# Mutational analysis of a nanobody designed against a DsrE family protein

Target, a DsrE family protein from Oscillospiraceae: MRTIFHVSDSSKWELAIKNAIHMLNYGRDTKTDIVIEFMVNGPAVNPLNLHDETGEPVRAALQDLVKRGVNVAVSQNTLNHLGLGVKDIPSYAVVVLATALELTRRQGEGYAYIRP

Starting nanobody (VHH): QVQLQESGGGLVQPGGSLRLSCAASGFTFSDYSFSWVRQAPGEGREWVSYIDDDAELIYYARSVKGRFTIARDNVKNTLYLLMDSLKSDDTAVYYCARNSEGSLSYDGLDHWGQGTQVTVSS

Folding the sequences together gives this model.
Amino acid sequence: MRTIFHVSDSSKWELAIKNAIHMLNYGRDTKTDIVIEFMVNGPAVNPLNLHDETGEPVRAALQDLVKRGVNVAVSQNTLNHLGLGVKDIPSYAVVVLATALELTRRQGEGYAYIRP
Amino acid sequence: QVQLQESGGGLVQPGGSLRLSCAASGFTFSDYSFSWVRQAPGEGREWVSYIDDDAELIYYARSVKGRFTIARDNVKNTLYLLMDSLKSDDTAVYYCARNSEGSLSYDGLDHWGQGTQVTVSS
């Protein structure tokens, strides 16, 4: 099962993280291959800013998910809008050119789209 | 009226342990996520730990992971922070705070207790 979560609203992080954990636990328990990507843009990028002290719980949660094989993608367009560079976000995050391109590419690869 | 009241702080030697409690009233405790946040003298606030409504999501700041344990009792409407292997850097006022719905970031904390002092000194 392949899933891309489109997270653009910072108030949706708890739900997105819960859903990802439930899917990973299902895959572990049933020996099903689970592939998860978070595609992060808009205001949801703000907690990934290393200088945003209020976002530390989100970064901690994502670190734990990355250790379980989850991919985190951040839109270059959103970073530019926020005045942030690659050095300002966690090293586990991968910068992609644009949200729509990444979402289109992954859905063409058989990823299910979930917007929390 | 939403109320959060911390207790259990005190003076402890390095390597010691404390258990903080946060008694909640005036709302349905089991519907909310909670955080512990601390503030050392002259410093900004530092997030310590997070627990969601059913204790499924539990996260710790890097500085306390492996030493602190967050827990909740939804029957007693009480949040806990078990602190082991305390260091002088852990000296701070510790606040329990309620997260607004759906927020994991601690800028979404909508109600705070008065705080309890923890002092770690030899």
């Amino acid at each position: 099962m392949r899933t891309i979560f489109h997270v653009s609203d910072s108030s949706k992080w708890e739900l997105a993280i819960k859903n990802a954990i439930h899917m990973l636990n299902y895959g572990r328990d049933t020996k099903t291959d689970i592939v998860i990507e978070f595609m992060v843009n808009g205001p949801a990028v703000n907690p990934l800013n290393l200088h945003d002290e209020t976002g530390e719980p989100v970064r901690a949660a994502l670190q734990d998910l990355v250790k379980r094989g989850v991919n985190v993608a951040v839109s270059q367009n959103t970073l530019n809008h926020l005045g942030l560079g690659v050095k300002d976000i966690p090293s586990y995050a991968v910068v992609v050119l644009a949200t729509a391109l990444e979402l289109t590419r992954r859905q063409g690869e058989g990823y299910a789209y979930i917007r929390p | 009226q939403v109320q959060l009241q911390e207790s259990g702080g005190g003076l402890v030697q390095p390597g010691g342990s404390l258990r903080l409690s946060c008694a909640a009233s005036g709302f349905t405790f089991s519907d909310y996520s909670f955080s512990w946040v601390r503030q050392a003298p002259g410093e900004g606030r530092e997030w310590v730990s997070y627990i969601d409504d059913d204790a499924e999501l539990i996260y710790y700041a890097r500085s306390v992971k492996g030493r602190f344990t967050i827990a909740r009792d939804n029957v007693k409407n009480t949040l806990y922070l078990l602190m082991d292997s305390l260091k002088s850097d852990d000296t701070a006022v510790y606040y329990c705070a309620r997260n607004s719905e759906g927020s994991l970031s601690y800028d979404g904390l909508d109600h705070w207790g008065q705080g309890t002092q923890v002092t770690v000194s030899s």

The site was helical. One part of it ran from target S10 to H22 and included the charged E14 and K18; the other lay mainly between target E53 and D64. The binder approached chiefly through CDR2 and CDR3, while its framework residue W47 rested against target E56, P57 and A60. Numbering is sequential along each chain and follows no antibody scheme.

All structures and binding effects described here were computed, not measured. Each trial was built on and compared with the current lead, the best design up to that point.

## Trial 1: S33N+L104F

In CDR1, S33 hydrogen-bonded to target E14; in CDR3, L104 lay against target P57 and V58. The mutations were predicted to compromise affinity and were dropped. N33 kept the hydrogen bond, and F104 additionally reached target W13, E14, I17 and A61, so the contacts did not explain the loss.

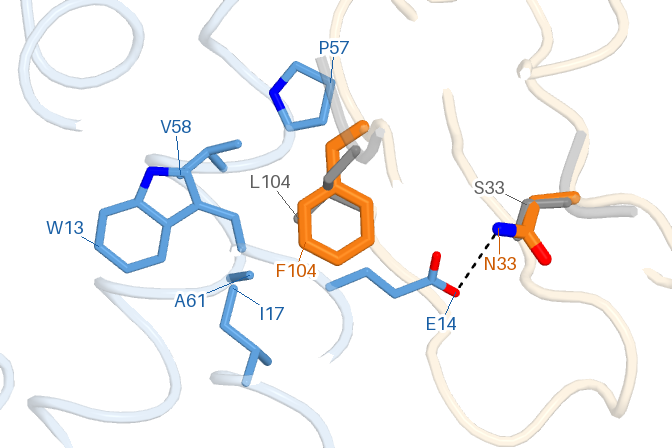
S33N+L104F, with old side chains in gray, new ones in orange, and target W13, E14, I17, P57, V58 and A61 in blue. Each close-up shows one of several predicted models, with close polar atoms joined by dashes; the text counts only contacts that most of the models share.

## Trial 2: L57Y+S105Y

L57 in CDR2 contacted target I17 and K18, while S105 in CDR3 grazed target P47, T54, G55 and V58. The variant's modelled grip was far looser, and it was discarded. It could not be placed reliably on the target; one or both tyrosines may have been too bulky.

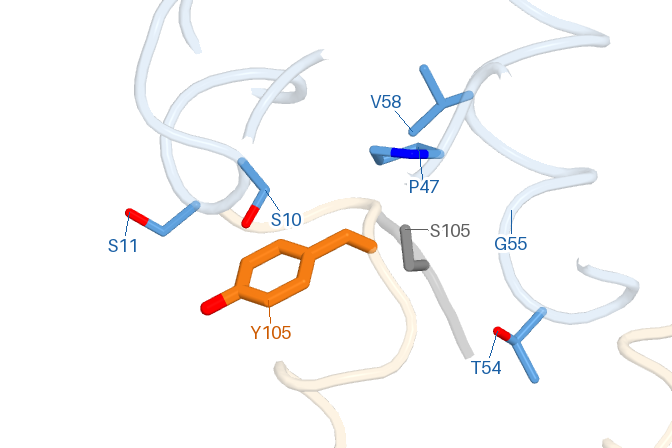
S105Y with target P47, T54, G55 and V58.

## Trial 3: D53I+S103G

D53 in CDR2 formed a salt bridge with target K18, and S103 in CDR3 brushed target S11. This variant was predicted to bind much worse and was not kept. No dependable pose emerged, but isoleucine cannot form a salt bridge, and glycine may have loosened the loop.

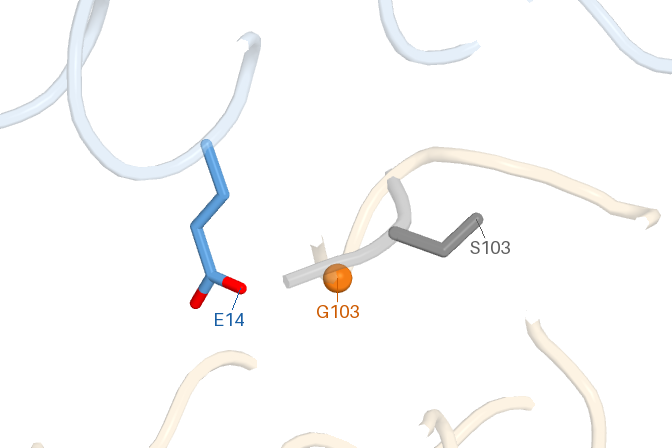
S103G with target E14.

## Trial 4: D52L+L57Q

D52 in CDR2 paired with target K18 but also sat near the like-charged E14. Binder L57 contacted target I17 and K18. Under these mutations, computed affinity fell sharply, leaving the current lead unchanged. The binding geometry was uncertain; removal of a salt bridge, a nonpolar contact or both could have been responsible.

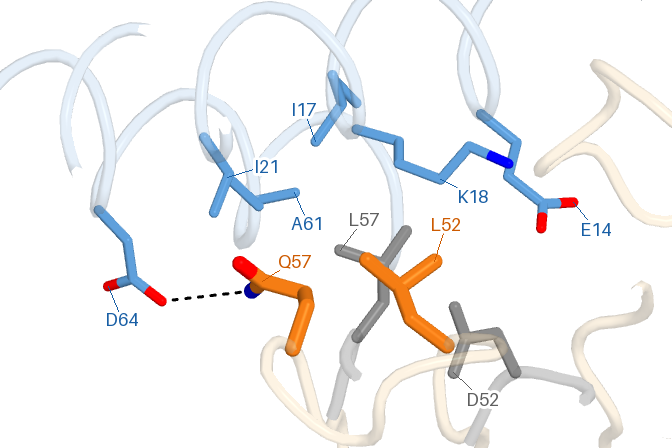
D52L+L57Q with target E14, I17, K18 and I21.

## Trial 5: D54P+D107T

D54 in CDR2 lightly touched target K18, and D107 in CDR3 hydrogen-bonded to target T54. The mutations reduced predicted affinity and were dropped. P54 had no stable contact, T107 touched T54 without the hydrogen bond, and binder D53 lost its salt bridge to K18. Proline may have distorted CDR2, though its effect was not isolated.

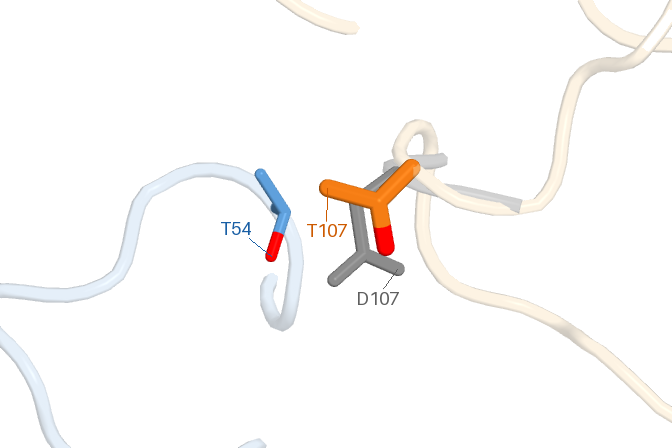
D107T with target T54.

## Trial 6: Y106M

Y106 in CDR3 lay against target E53 and T54, with a backbone-to-backbone hydrogen bond to T54. The variant's modelled grip was tighter, and it became the current lead. M106 retained both interactions with T54 but no longer packed against E53. A slimmer, flexible side chain may have fitted this spot more easily.

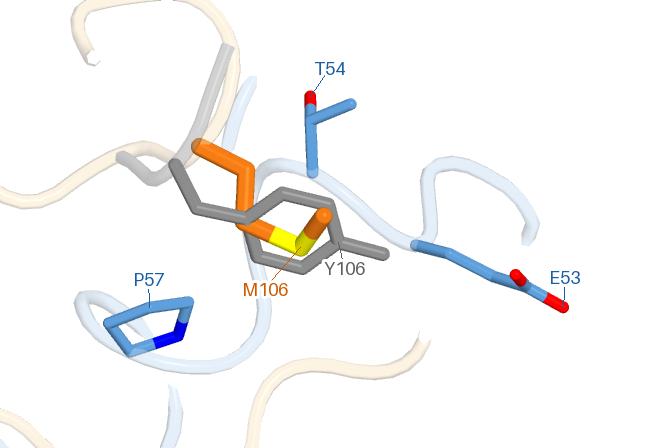
Y106M with target E53, T54 and P57.

## Trial 7: G102L

In the current lead, the backbone of CDR3 residue G102 hydrogen-bonded to that of target E14. The variant was predicted to bind far worse and was discarded. L102 lost that bond and only skimmed target S11 and K12, although binder Y59 gained contact with target D64. Adding a side chain probably prevented the backbones from meeting.

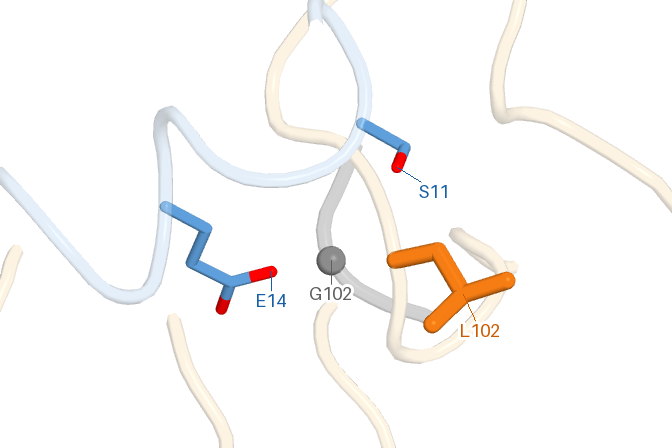
G102L with target S11 and E14.

## Trial 8: D52K+D107N

Binder D52 formed a salt bridge with target K18, and binder D107 rested on target T54. Under this pair, expected affinity dropped steeply, and neither mutation was kept. K52 put a positive charge beside K18, and binder D53 also lost its bridge. Repulsion plausibly outweighed the gains: a hydrogen bond from N107 to T54, and contacts from binder L57 and Y59 to target I21 and D64, respectively.

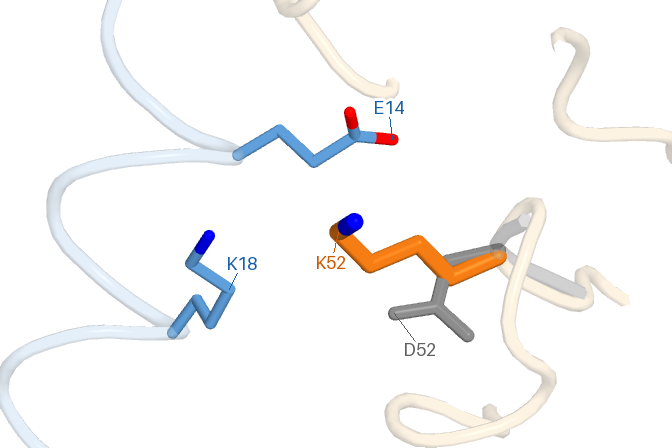
D52K with target E14 and K18.

## Trial 9: L57E

In the current lead, binder L57 only grazed target E14, I17, K18 and I21. The mutation severely compromised predicted affinity and was dropped. E57 packed against K18 and I21, while binder E56 lost its packing against target H22. Another carboxylate was probably costly beside two isoleucines and within an already acidic loop.

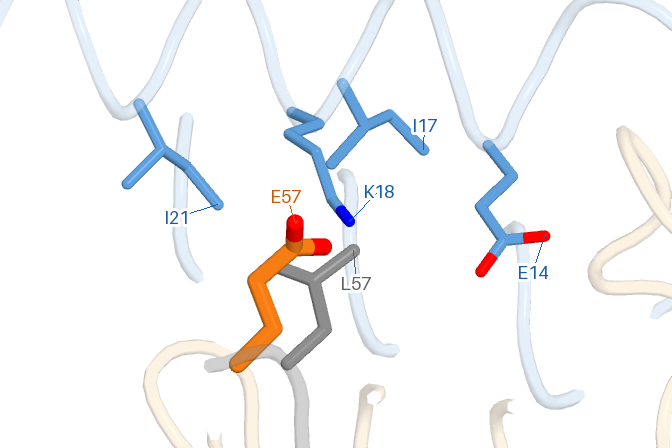
L57E with target E14, I17, K18 and I21.

## Trial 10: Y50N

Y50 in CDR2 hydrogen-bonded to target E14. The variant's computed grip was looser, so the current lead stood. N50 lost the bond and scarcely reached target P57, while binder Y59 picked up target D64. Asparagine was likely too short to fill the ring's place.

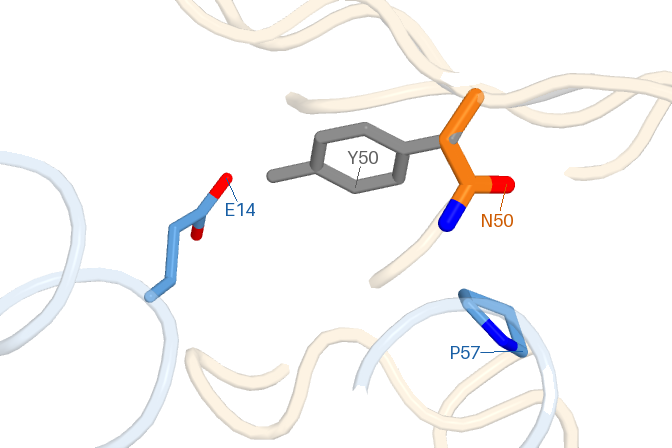
Y50N with target E14 and P57.

## Trial 11: M106R

Binder M106 held target T54 through packing and a backbone hydrogen bond. The variant was predicted to bind worse, and methionine stayed. R106 preserved both interactions, so the contacts offered no explanation; the position may prefer an uncharged side chain.

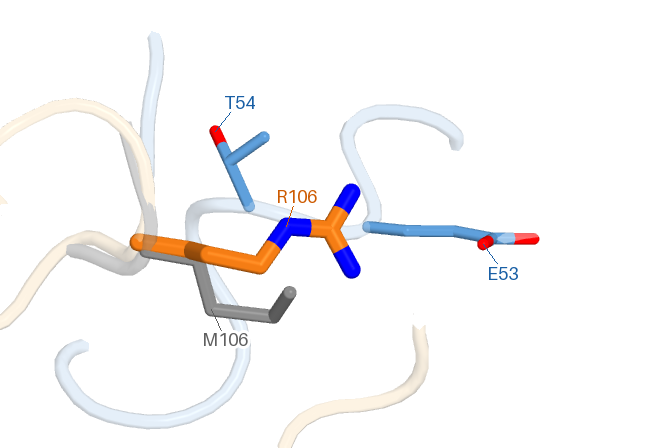
M106R with target E53 and T54.

## Trial 12: G102H

Binder G102 shared a backbone hydrogen bond with target E14. Under G102H, modelled affinity went down, and glycine was retained. H102 lacked the bond and made only glancing contact with target S11 and E14. As with leucine, this suggested that the loop needed glycine's small size or conformational freedom.

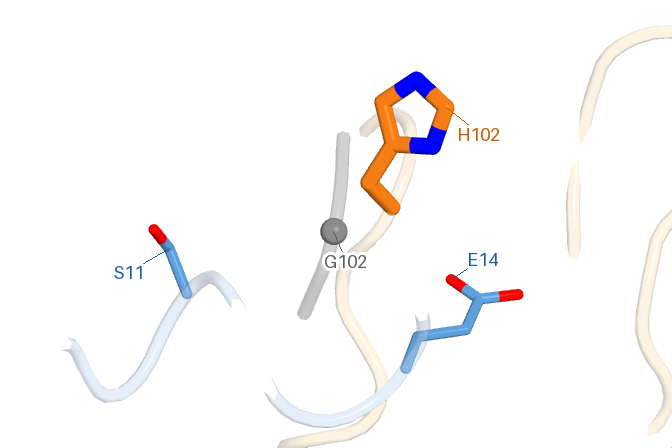
G102H with target S11 and E14.

## Trial 13: S103F+L104M

Binder S103 brushed target S11, and binder L104 contacted target E14, P57 and V58. The mutations boosted predicted affinity and joined Y106M in the current lead. F103 lay against target S10 and S11, M104 against target W13, E14, I17 and P57, and binder Y59 gained target A60. Broader coverage of the helix around W13 may have helped, but neither mutation could be credited alone.

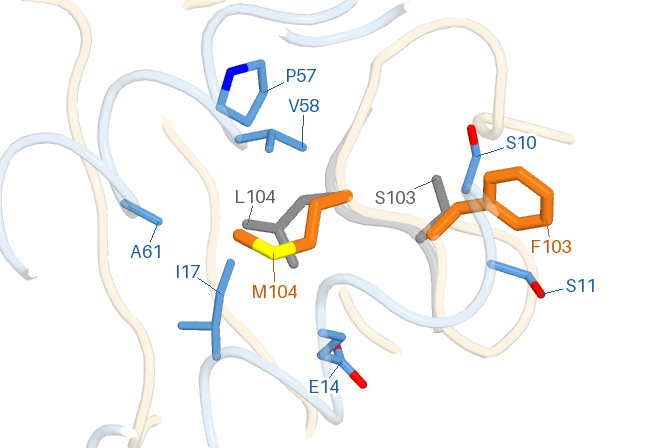
S103F+L104M with target S10, S11, E14, I17 and P57.

## Trial 14: Y59N

Y59 in CDR2 rested on target A60 and A61. The variant's predicted grip was looser, and it was set aside. N59 kept A61 and hydrogen-bonded to target D64, but lost A60. The new polar bond apparently did not replace a ring covering small nonpolar residues.

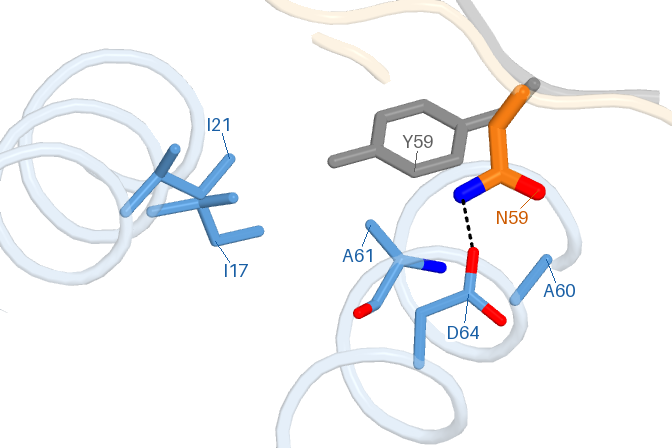
Y59N with target A60, A61 and D64.

## Trial 15: L57F+D107H

Binder L57 contacted target I17 and K18, and binder D107 touched target T54. This variant was computed to bind worse and was dropped. F57 shifted onto target K18, I21 and H22, and H107 hydrogen-bonded to T54. Binder D54 lost a salt bridge to K18, and binder E56 and M104 lost packing against target H22 and W13, respectively. The larger ring at 57 may have displaced its neighbours, though H107 could have contributed.

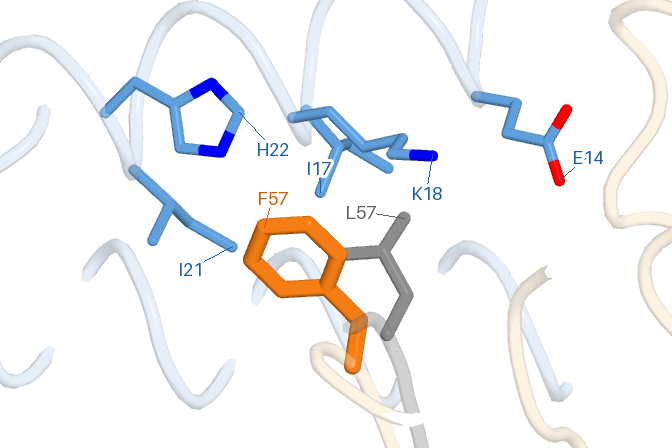
L57F with target I17, K18, I21 and H22.

## Trial 16: Y32S+S100R

Neither Y32 in CDR1 nor S100 in CDR3 touched the target consistently. Under these mutations, predicted affinity went up, and both entered the current lead. The new residues also lacked stable target contacts, leaving the gain unexplained. An effect on loop shape or overall charge was possible.

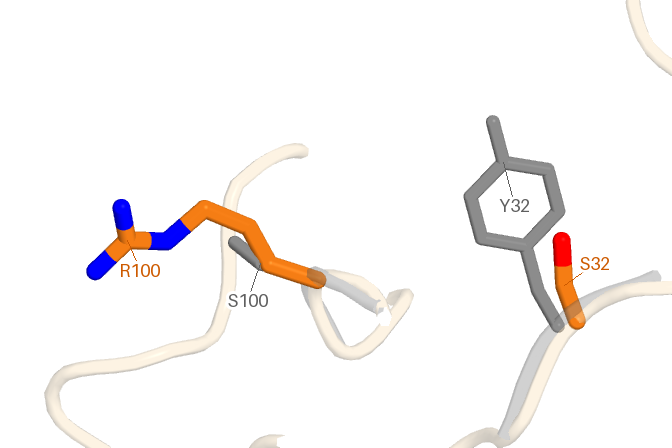
Y32S+S100R, with no target residue near enough to be drawn.

## Trial 17: Y50F+Y59F

Binder Y50 hydrogen-bonded to target E14, and binder Y59 covered target A60 and A61. The mutations left predicted affinity about the same, and the current lead was kept. F50 packed against E14 and F59 against target I17 and A61, while binder D52 came close to the like-charged E14. Taken with the asparagine variants, this suggested that the rings mattered more than their hydroxyls.

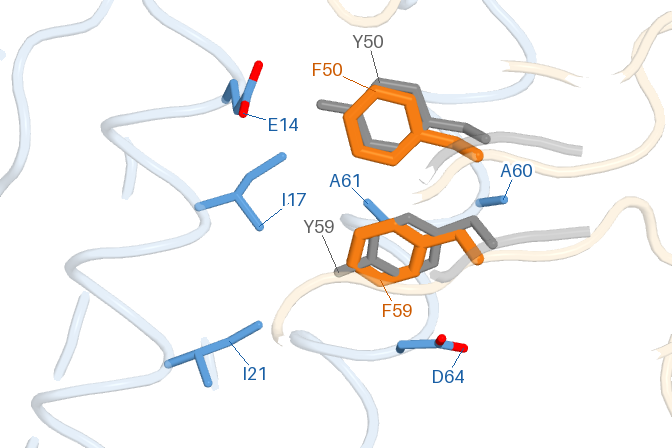
Y50F+Y59F with target E14, I17, A60 and A61.

## The resulting design

The best design overall carried Y32S+S100R+S103F+L104M+Y106M. It was predicted to bind far better than the starting nanobody, and its interface was modelled with confidence.

Final sequence: QVQLQESGGGLVQPGGSLRLSCAASGFTFSDSSFSWVRQAPGEGREWVSYIDDDAELIYYARSVKGRFTIARDNVKNTLYLLMDSLKSDDTAVYYCARNREGFMSMDGLDHWGQGTQVTVSS

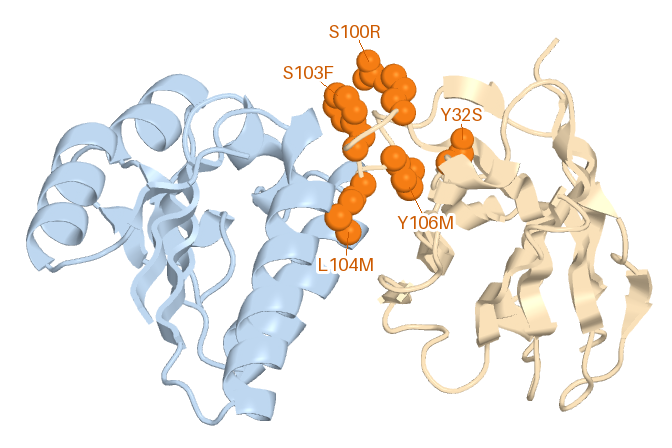
The final complex, with the target in pale blue, the binder in pale orange, and side chains that differ from the start as orange spheres.

## What this target wants from a binder

The predictions favored an acidic CDR2 around target K18, which formed salt bridges with binder D52, D53, D54 and E56 in the final model. Every variant replacing one of those aspartates fared worse, although each carried a second mutation. Nearby, they favored aromatic rings at binder positions 50 and 59 and leucine at 57.

In CDR3, the models preferred glycine at 102, bonded to the backbone of target E14, and methionine at 106 against target T54. Binder F103 and M104 were favored as a pair, as were S32 and R100, which had no consistent target contact.

The predictions argued against leucine or histidine at binder position 102, glutamate at 57, arginine at 106 and asparagine at 50 or 59. Paired mutations also cautioned against a positive charge facing target K18 and large rings at binder position 57. Added contacts alone were a poor guide, since several variants gained them and still lost predicted affinity.